Mutations in a minibinder directed at a bacterial FeoA-like domain

An arginine set in a short loop between two strand cysteines marks the site studied here. It belongs to the ferrous iron transporter FeoA-like domain-containing protein from Bacteria, and the site extends across neighboring strands, loops and helices. The binder is a helical miniprotein of 67 residues.

Target sequence: MMLSPAENNLCTRCDRPSSLECVLTPLYQAESGKKFKVACVQGERGLCARIAALGIHPGVEMHLLCRGCVRVNGGVLSLGKDISDKIFVIPSA

Starting binder sequence: GSEFTQKDANRLFDMFEKLAKEDPELFKEAEKFMNREYDEYWDSGGTDSMELLQILEEKFKKEFLGQ

Predicted complex (target, then binder):
Amino acid sequence: MMLSPAENNLCTRCDRPSSLECVLTPLYQAESGKKFKVACVQGERGLCARIAALGIHPGVEMHLLCRGCVRVNGGVLSLGKDISDKIFVIPSA
Amino acid sequence: GSEFTQKDANRLFDMFEKLAKEDPELFKEAEKFMNREYDEYWDSGGTDSMELLQILEEKFKKEFLGQ
């Protein structure tokens, strides 16, 4: 049993426990003009809290305008690279 | 009044969305341009989502709408 920095520093928030292998794309690399659903958020605990404070959680839909610029929860945001690399998405039907 | 608001940002988003449907080839050019601007902003130490969105609107209008 480990009381490691990993338990204190990292978070993983995923909404797809039944699917073993989905192709997860960082939001930073996702195709512009498409709609996505957040599958996972991974990163340092503080960063995960910031992402959650923006209203971005697994299951939330996003419409990507261009790199990092999304419509989400009725608003438009440009998410910096440090945040966009920690949000992993799948295509929304 | 305020300079650039969520209303303005939503209008920009709607304009891009319409472009993507009506002229996919021009949209691809606009996308590349906007992605470059995004990278330059954040890499240069930018920190403000709305500031970047305002920059994107201004440059999109100038480059693609002749303003």

All structures, and all verdicts on whether binding rises, falls or holds, are computed rather than measured. Each mutant is made from, and compared with, the current lead, which is initially the starting design.

The first mutant carries F16L and Y38E. F16, in binder helix 1, rests on target L65. Y38, in helix 2, lies against target Y28, R67, G68 and L79, and hydrogen-bonds to S84 and the backbone of L79 and K81. With these mutations, affinity will probably fall steeply. No reliable complex is modelled. Glutamate cannot reproduce the ring's broad packing, which makes Y38E the likelier cause, though it is not isolated.

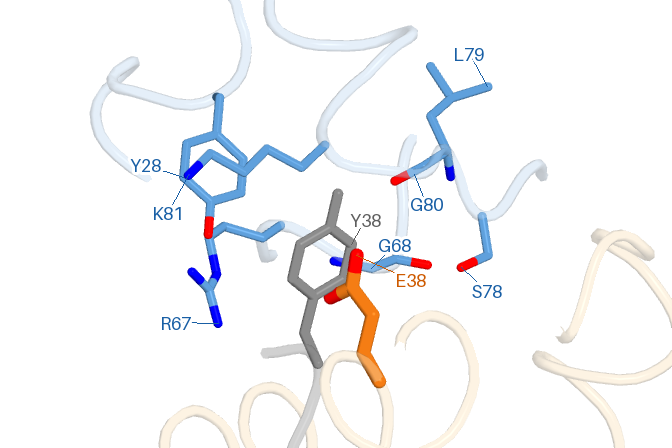
Y38E beside target Y28, R67, G68 and S78 to K81, with the old side chain gray, the new one orange and target residues blue. In every panel, a dashed line is a polar contact in that particular model; the text follows the consensus of the predictions, so the two can differ.

The next mutant combines Q6E and D39K. In helix 1, Q6 hydrogen-bonds to the backbone of target V76; in helix 2, D39 hydrogen-bonds to target Y28 and forms a salt bridge with R67. The prediction is a large regression from the current lead, with no dependable binding geometry. Lysine would face the like charge of R67, and glutamate lacks the hydrogen-bond donor of glutamine, so either could contribute.

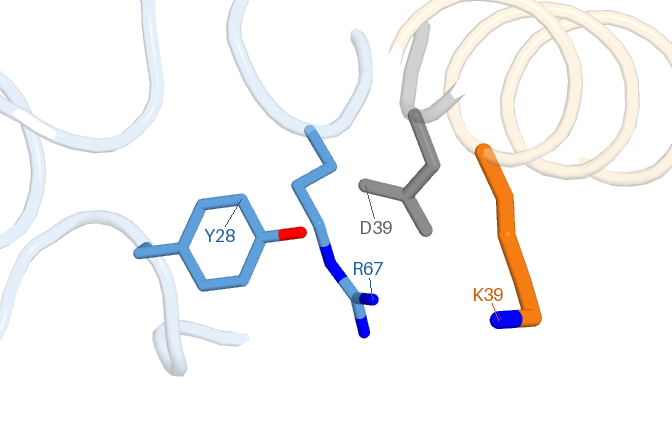
D39K with target Y28 and R67.

M34Q and N35Q alter helix 2, where M34 touches target C66, and N35 lies against target R67 and hydrogen-bonds to its backbone. The change seems to hurt predicted binding. Q34 keeps the C66 contact and takes over the backbone bond, while Q35 merely touches R67. Binder D39 loses its bond to target Y28 and binder E31 its packing with target S32, suggesting that the helix sits less snugly.

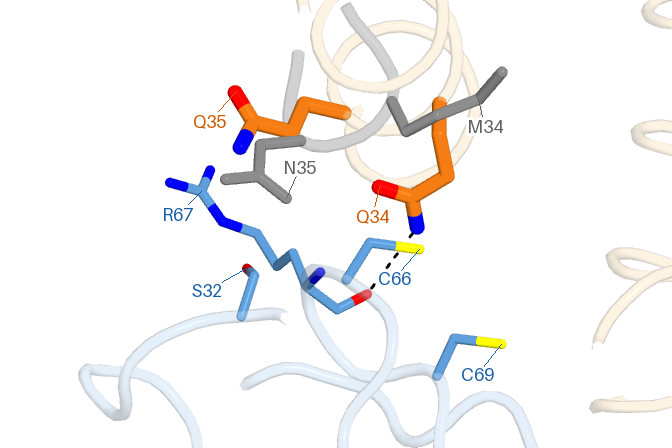
M34Q and N35Q near target S32, C66, R67 and C69.

W42F and S49E come next. W42, in helix 2, covers target L79 and G80, and S49, in helix 3, hydrogen-bonds to the backbone of target S78. The pair is computed to be unfavorable for binding. F42 keeps the same neighbors, and E49 gains a salt bridge with target R50 while meeting S78 backbone to backbone. Helix 2 again loses its bond to target Y28 and its packing with S32, which may outweigh the added charge pair.

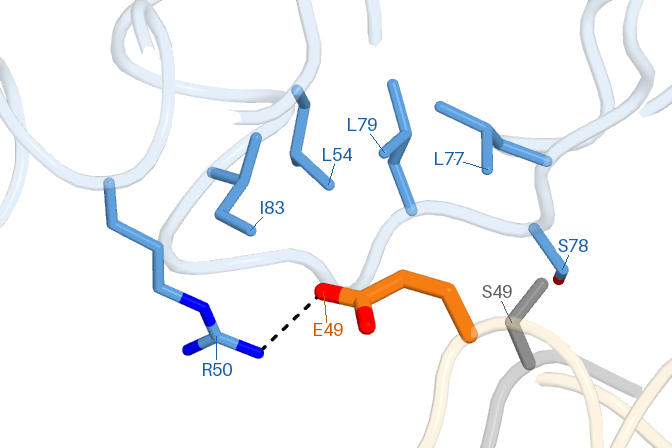
S49E among target R50, L54, L77, S78, L79 and I83.

F13W and D14Y lie in helix 1. F13 nestles among target H63, L64, L65, V70, R71 and V76, and D14 forms a salt bridge with R71. In this mutant, affinity is expected to decrease. W13 touches the same residues, but Y14 makes no lasting contact, and binder N10 loses its backbone bond to R71. Both the missing salt bridge and the bulkier ring are plausible causes.

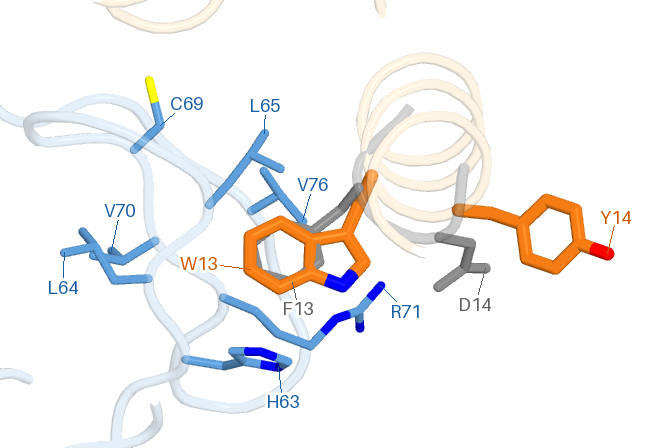
F13W and D14Y against target H63 to L65, C69 to R71 and V76.

F33M and D39E change helix 2, where F33 has no stable target contact and D39 engages target Y28 and R67. The modelled result is an improvement on the current lead. E39 preserves the hydrogen bond and salt bridge and now also leans on Y28, while binder W42 gains a hydrogen bond to target S78. The longer acid may fit better, although M33, still off the interface, could act through the fold. Both mutations are carried forward.

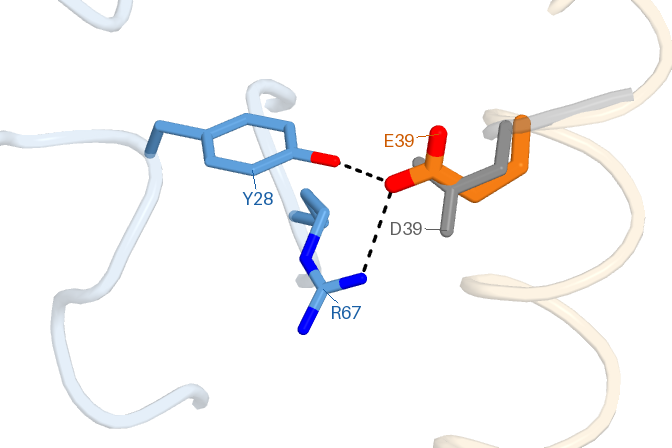
D39E with target Y28 and R67.

W42T and L52N replace the tryptophan spanning target S78, L79 and G80 and a helix 3 leucine that only grazes S78. The change appears to hurt predicted binding severely. N52 hydrogen-bonds to S78, but T42 no longer holds the target, and binder Y38 and E39 lose some packing. One polar bond probably cannot replace a broad aromatic surface, and losing leucine may also loosen the binder's core.

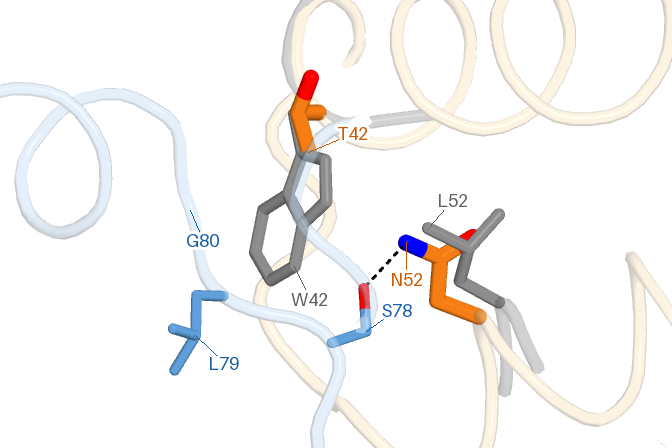
W42T and L52N beside target S78, L79 and G80.

E17Y and E39W affect the helix 1 glutamate that touches target H63 and the helix 2 glutamate that engages target Y28 and R67. The combination is predicted to be strongly unfavorable, and no trustworthy complex emerges. Like lysine earlier, tryptophan at 39 cannot form the R67 salt bridge, though the tyrosine may share the blame.

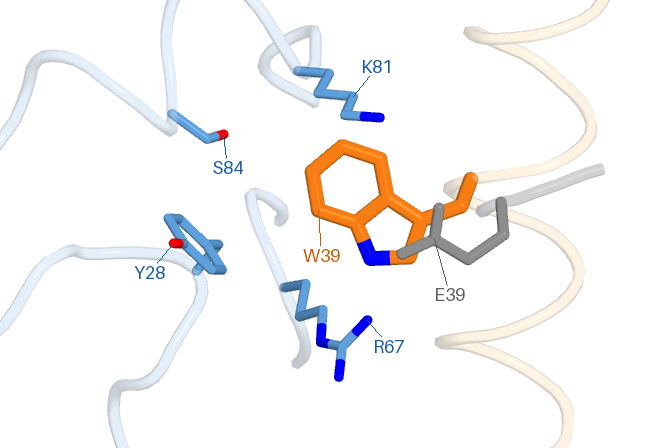
E39W near target Y28, R67, K81 and S84.

The following mutant pairs F13W, at the ring set between target L65 and V76, with S49L, at the serine bonded to the backbone of target S78. Affinity will probably drop sharply. The binder cannot be placed with any certainty. Since W13 was accommodated in an earlier, if poorer, complex, exchanging a small hydroxyl side chain for leucine may account for the extra damage.

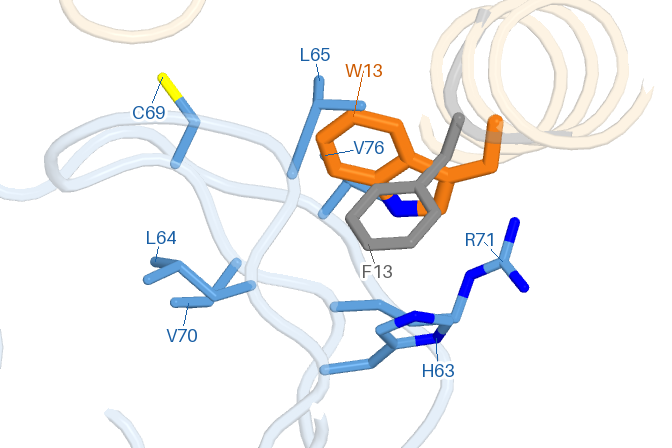
F13W laid onto the earlier design's pose, with target H63 to L65, C69 to R71 and V76.

F13H alters the same ring, and E39D shortens the acid facing target Y28 and R67. The computed outcome is a regression from the current lead. H13 hydrogen-bonds to the backbone of target H63 but gives up L64 and V70. D39 forms salt bridges with target R67 and K81, yet no longer leans on Y28, and binder N10 loses a bond to target R71. Reduced packing may matter, but these mixed changes do not settle the cause.

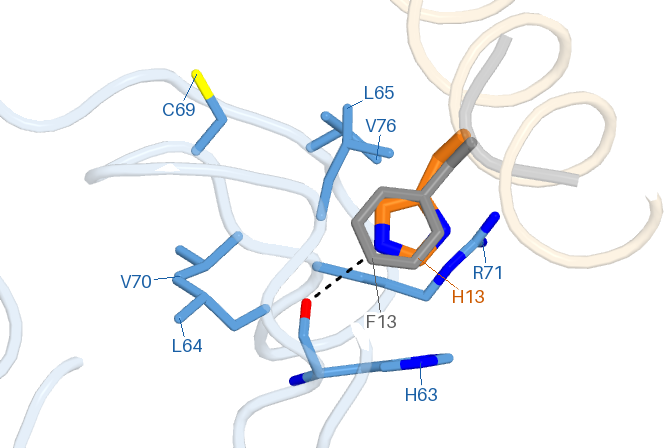
F13H with target H63 to L65, C69 to R71 and V76.

Q6H and F16W replace the glutamine bonded to the backbone of target V76 and the ring resting on target L65. The change seems to do little to predicted binding, and the lead is retained. H6 has no persistent contact, while W16 stays on L65. Binder E17 gains a salt bridge with target R71 and binder W42 lets go of target S78, so gains and losses may cancel.

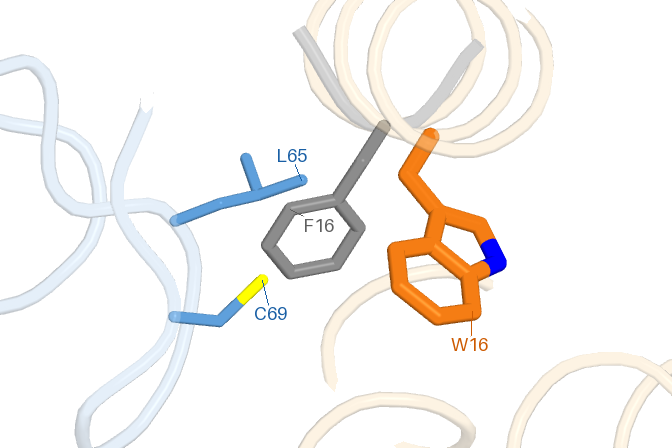
F16W beside target L65 and C69.

F13H and E17M act on neighboring turns of helix 1, where both original residues touch target H63. Together they are predicted to favor binding, and both enter the lead. H13 again bonds to the H63 backbone, M17 lies against target G33 as well as H63, and binder N10 trades its bonds to target R71 for one to the V76 backbone. Methionine may supply packing that the smaller ring gives up. The earlier H13 mutant lacked both M17 and E39, so histidine's value may depend on its partners.

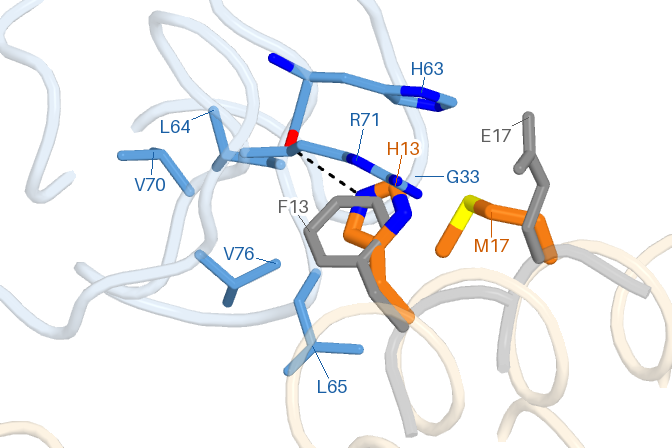
F13H and E17M among target G33, H63 to L65, V70, R71 and V76.

A9E and M34E replace a helix 1 alanine against target V76 and the methionine now touching target L65 and C66. With this pair, affinity is expected to decrease greatly. No credible complex is obtained. Each mutation puts a charge against a nonpolar surface, where shedding water is probably costly.

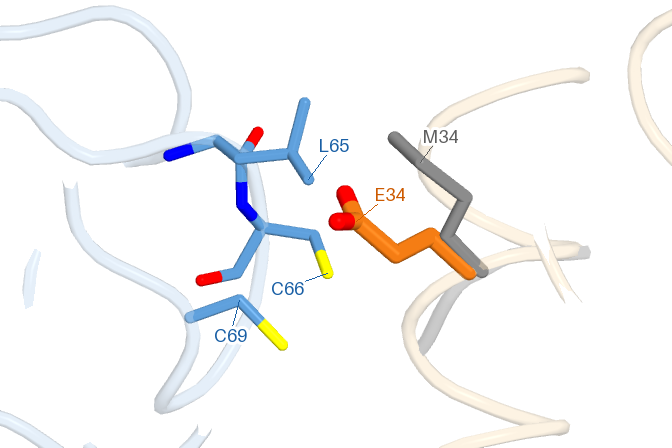
M34E laid onto the earlier design's pose, with target L65, C66 and C69.

S2P and F16L change a serine in the binder's N-terminal loop, which has no sustained target contact, and the ring on target L65. The prediction is an improvement on the current lead, and both are kept. P2 stays off the interface and L16 still meets L65, so the contacts do not explain the gain. That leucine is tolerated here supports Y38E as the main liability in the first mutant.

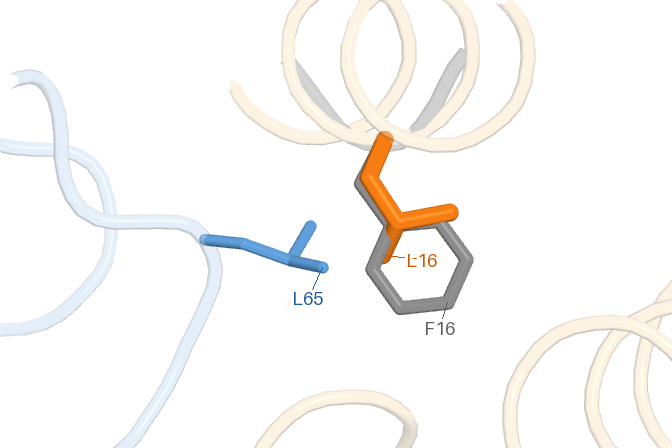
F16L beside target L65.

A9W and E31Y replace the alanine on target V76 and the helix 2 glutamate that hydrogen-bonds to target S32. The change looks very damaging to predicted binding, and the modelled placement is unreliable. Tryptophan may not fit where alanine sat, consistent with the A9E mutant, but the tyrosine could also disturb the S32 contact.

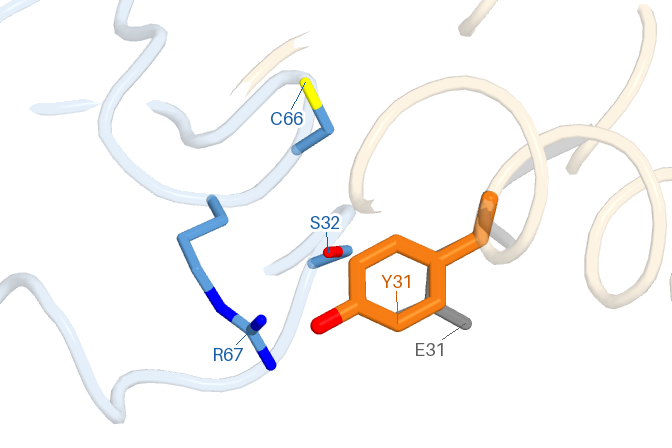
E31Y laid onto the earlier design's pose, with target S32, C66 and R67.

N10D and E31N alter the helix 1 asparagine that touches target R71 and bonds to the G74 backbone, and the glutamate at target S32. The pair is computed to be highly unfavorable. D10 forms a salt bridge with R71, and N31 bonds to target S32 and the L65 backbone. However, the G74 bond disappears, as do binder H13's bond to target H63 and binder M34's contact with target L65. The new polar pairs may pull the helices out of register.

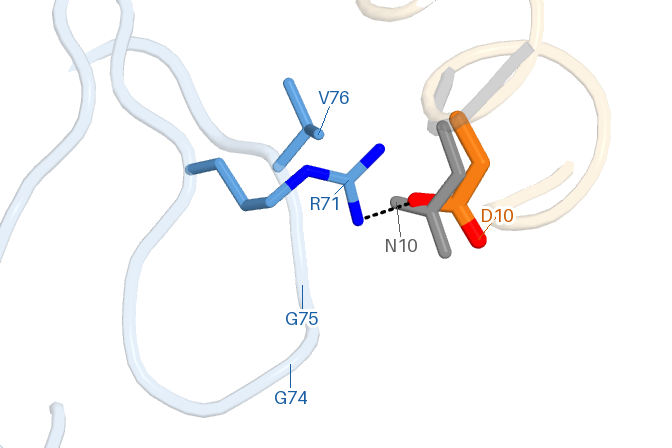
N10D near target R71, G74, G75 and V76.

The best design overall is the lead produced by S2P and F16L, which also carries F13H, E17M, F33M and D39E. Its predicted binding is far better than that of the starting design, and its interface is modelled with confidence.

Final binder sequence: GPEFTQKDANRLHDMLMKLAKEDPELFKEAEKMMNREYEEYWDSGGTDSMELLQILEEKFKKEFLGQ

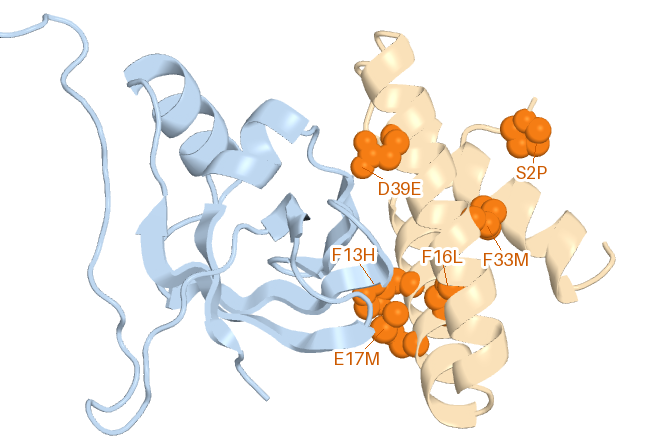
The final complex, with the target pale blue, the binder pale orange and side chains that differ from the start as orange spheres.

Because every mutant carries paired mutations, preferences at single positions remain inferences. On helix 2, the predictions favor tyrosine at 38 and tryptophan at 42 over the target's L79 and G80 loop, and an acid at 39, preferably glutamate, toward target Y28, R67 and K81. They also favor keeping E31 at target S32, nonpolar M34 at L65 and C66, and N35 at the R67 backbone.

On helix 1, the predictions favor a small residue at 9 against target V76, asparagine at 10 and aspartate at 14 beside target R71, histidine at 13 together with methionine at 17 around target H63, and a hydrophobic residue such as leucine at 16 on target L65. On helix 3, they favor serine at 49 for the backbone of target S78. They disfavor charge on the nonpolar contacts, extra bulk at 9, 13 or 49, and removal of the ring at 38 or 42 or the acid at 39. A new salt bridge is not expected to pay when established packing and backbone hydrogen bonds are lost with it.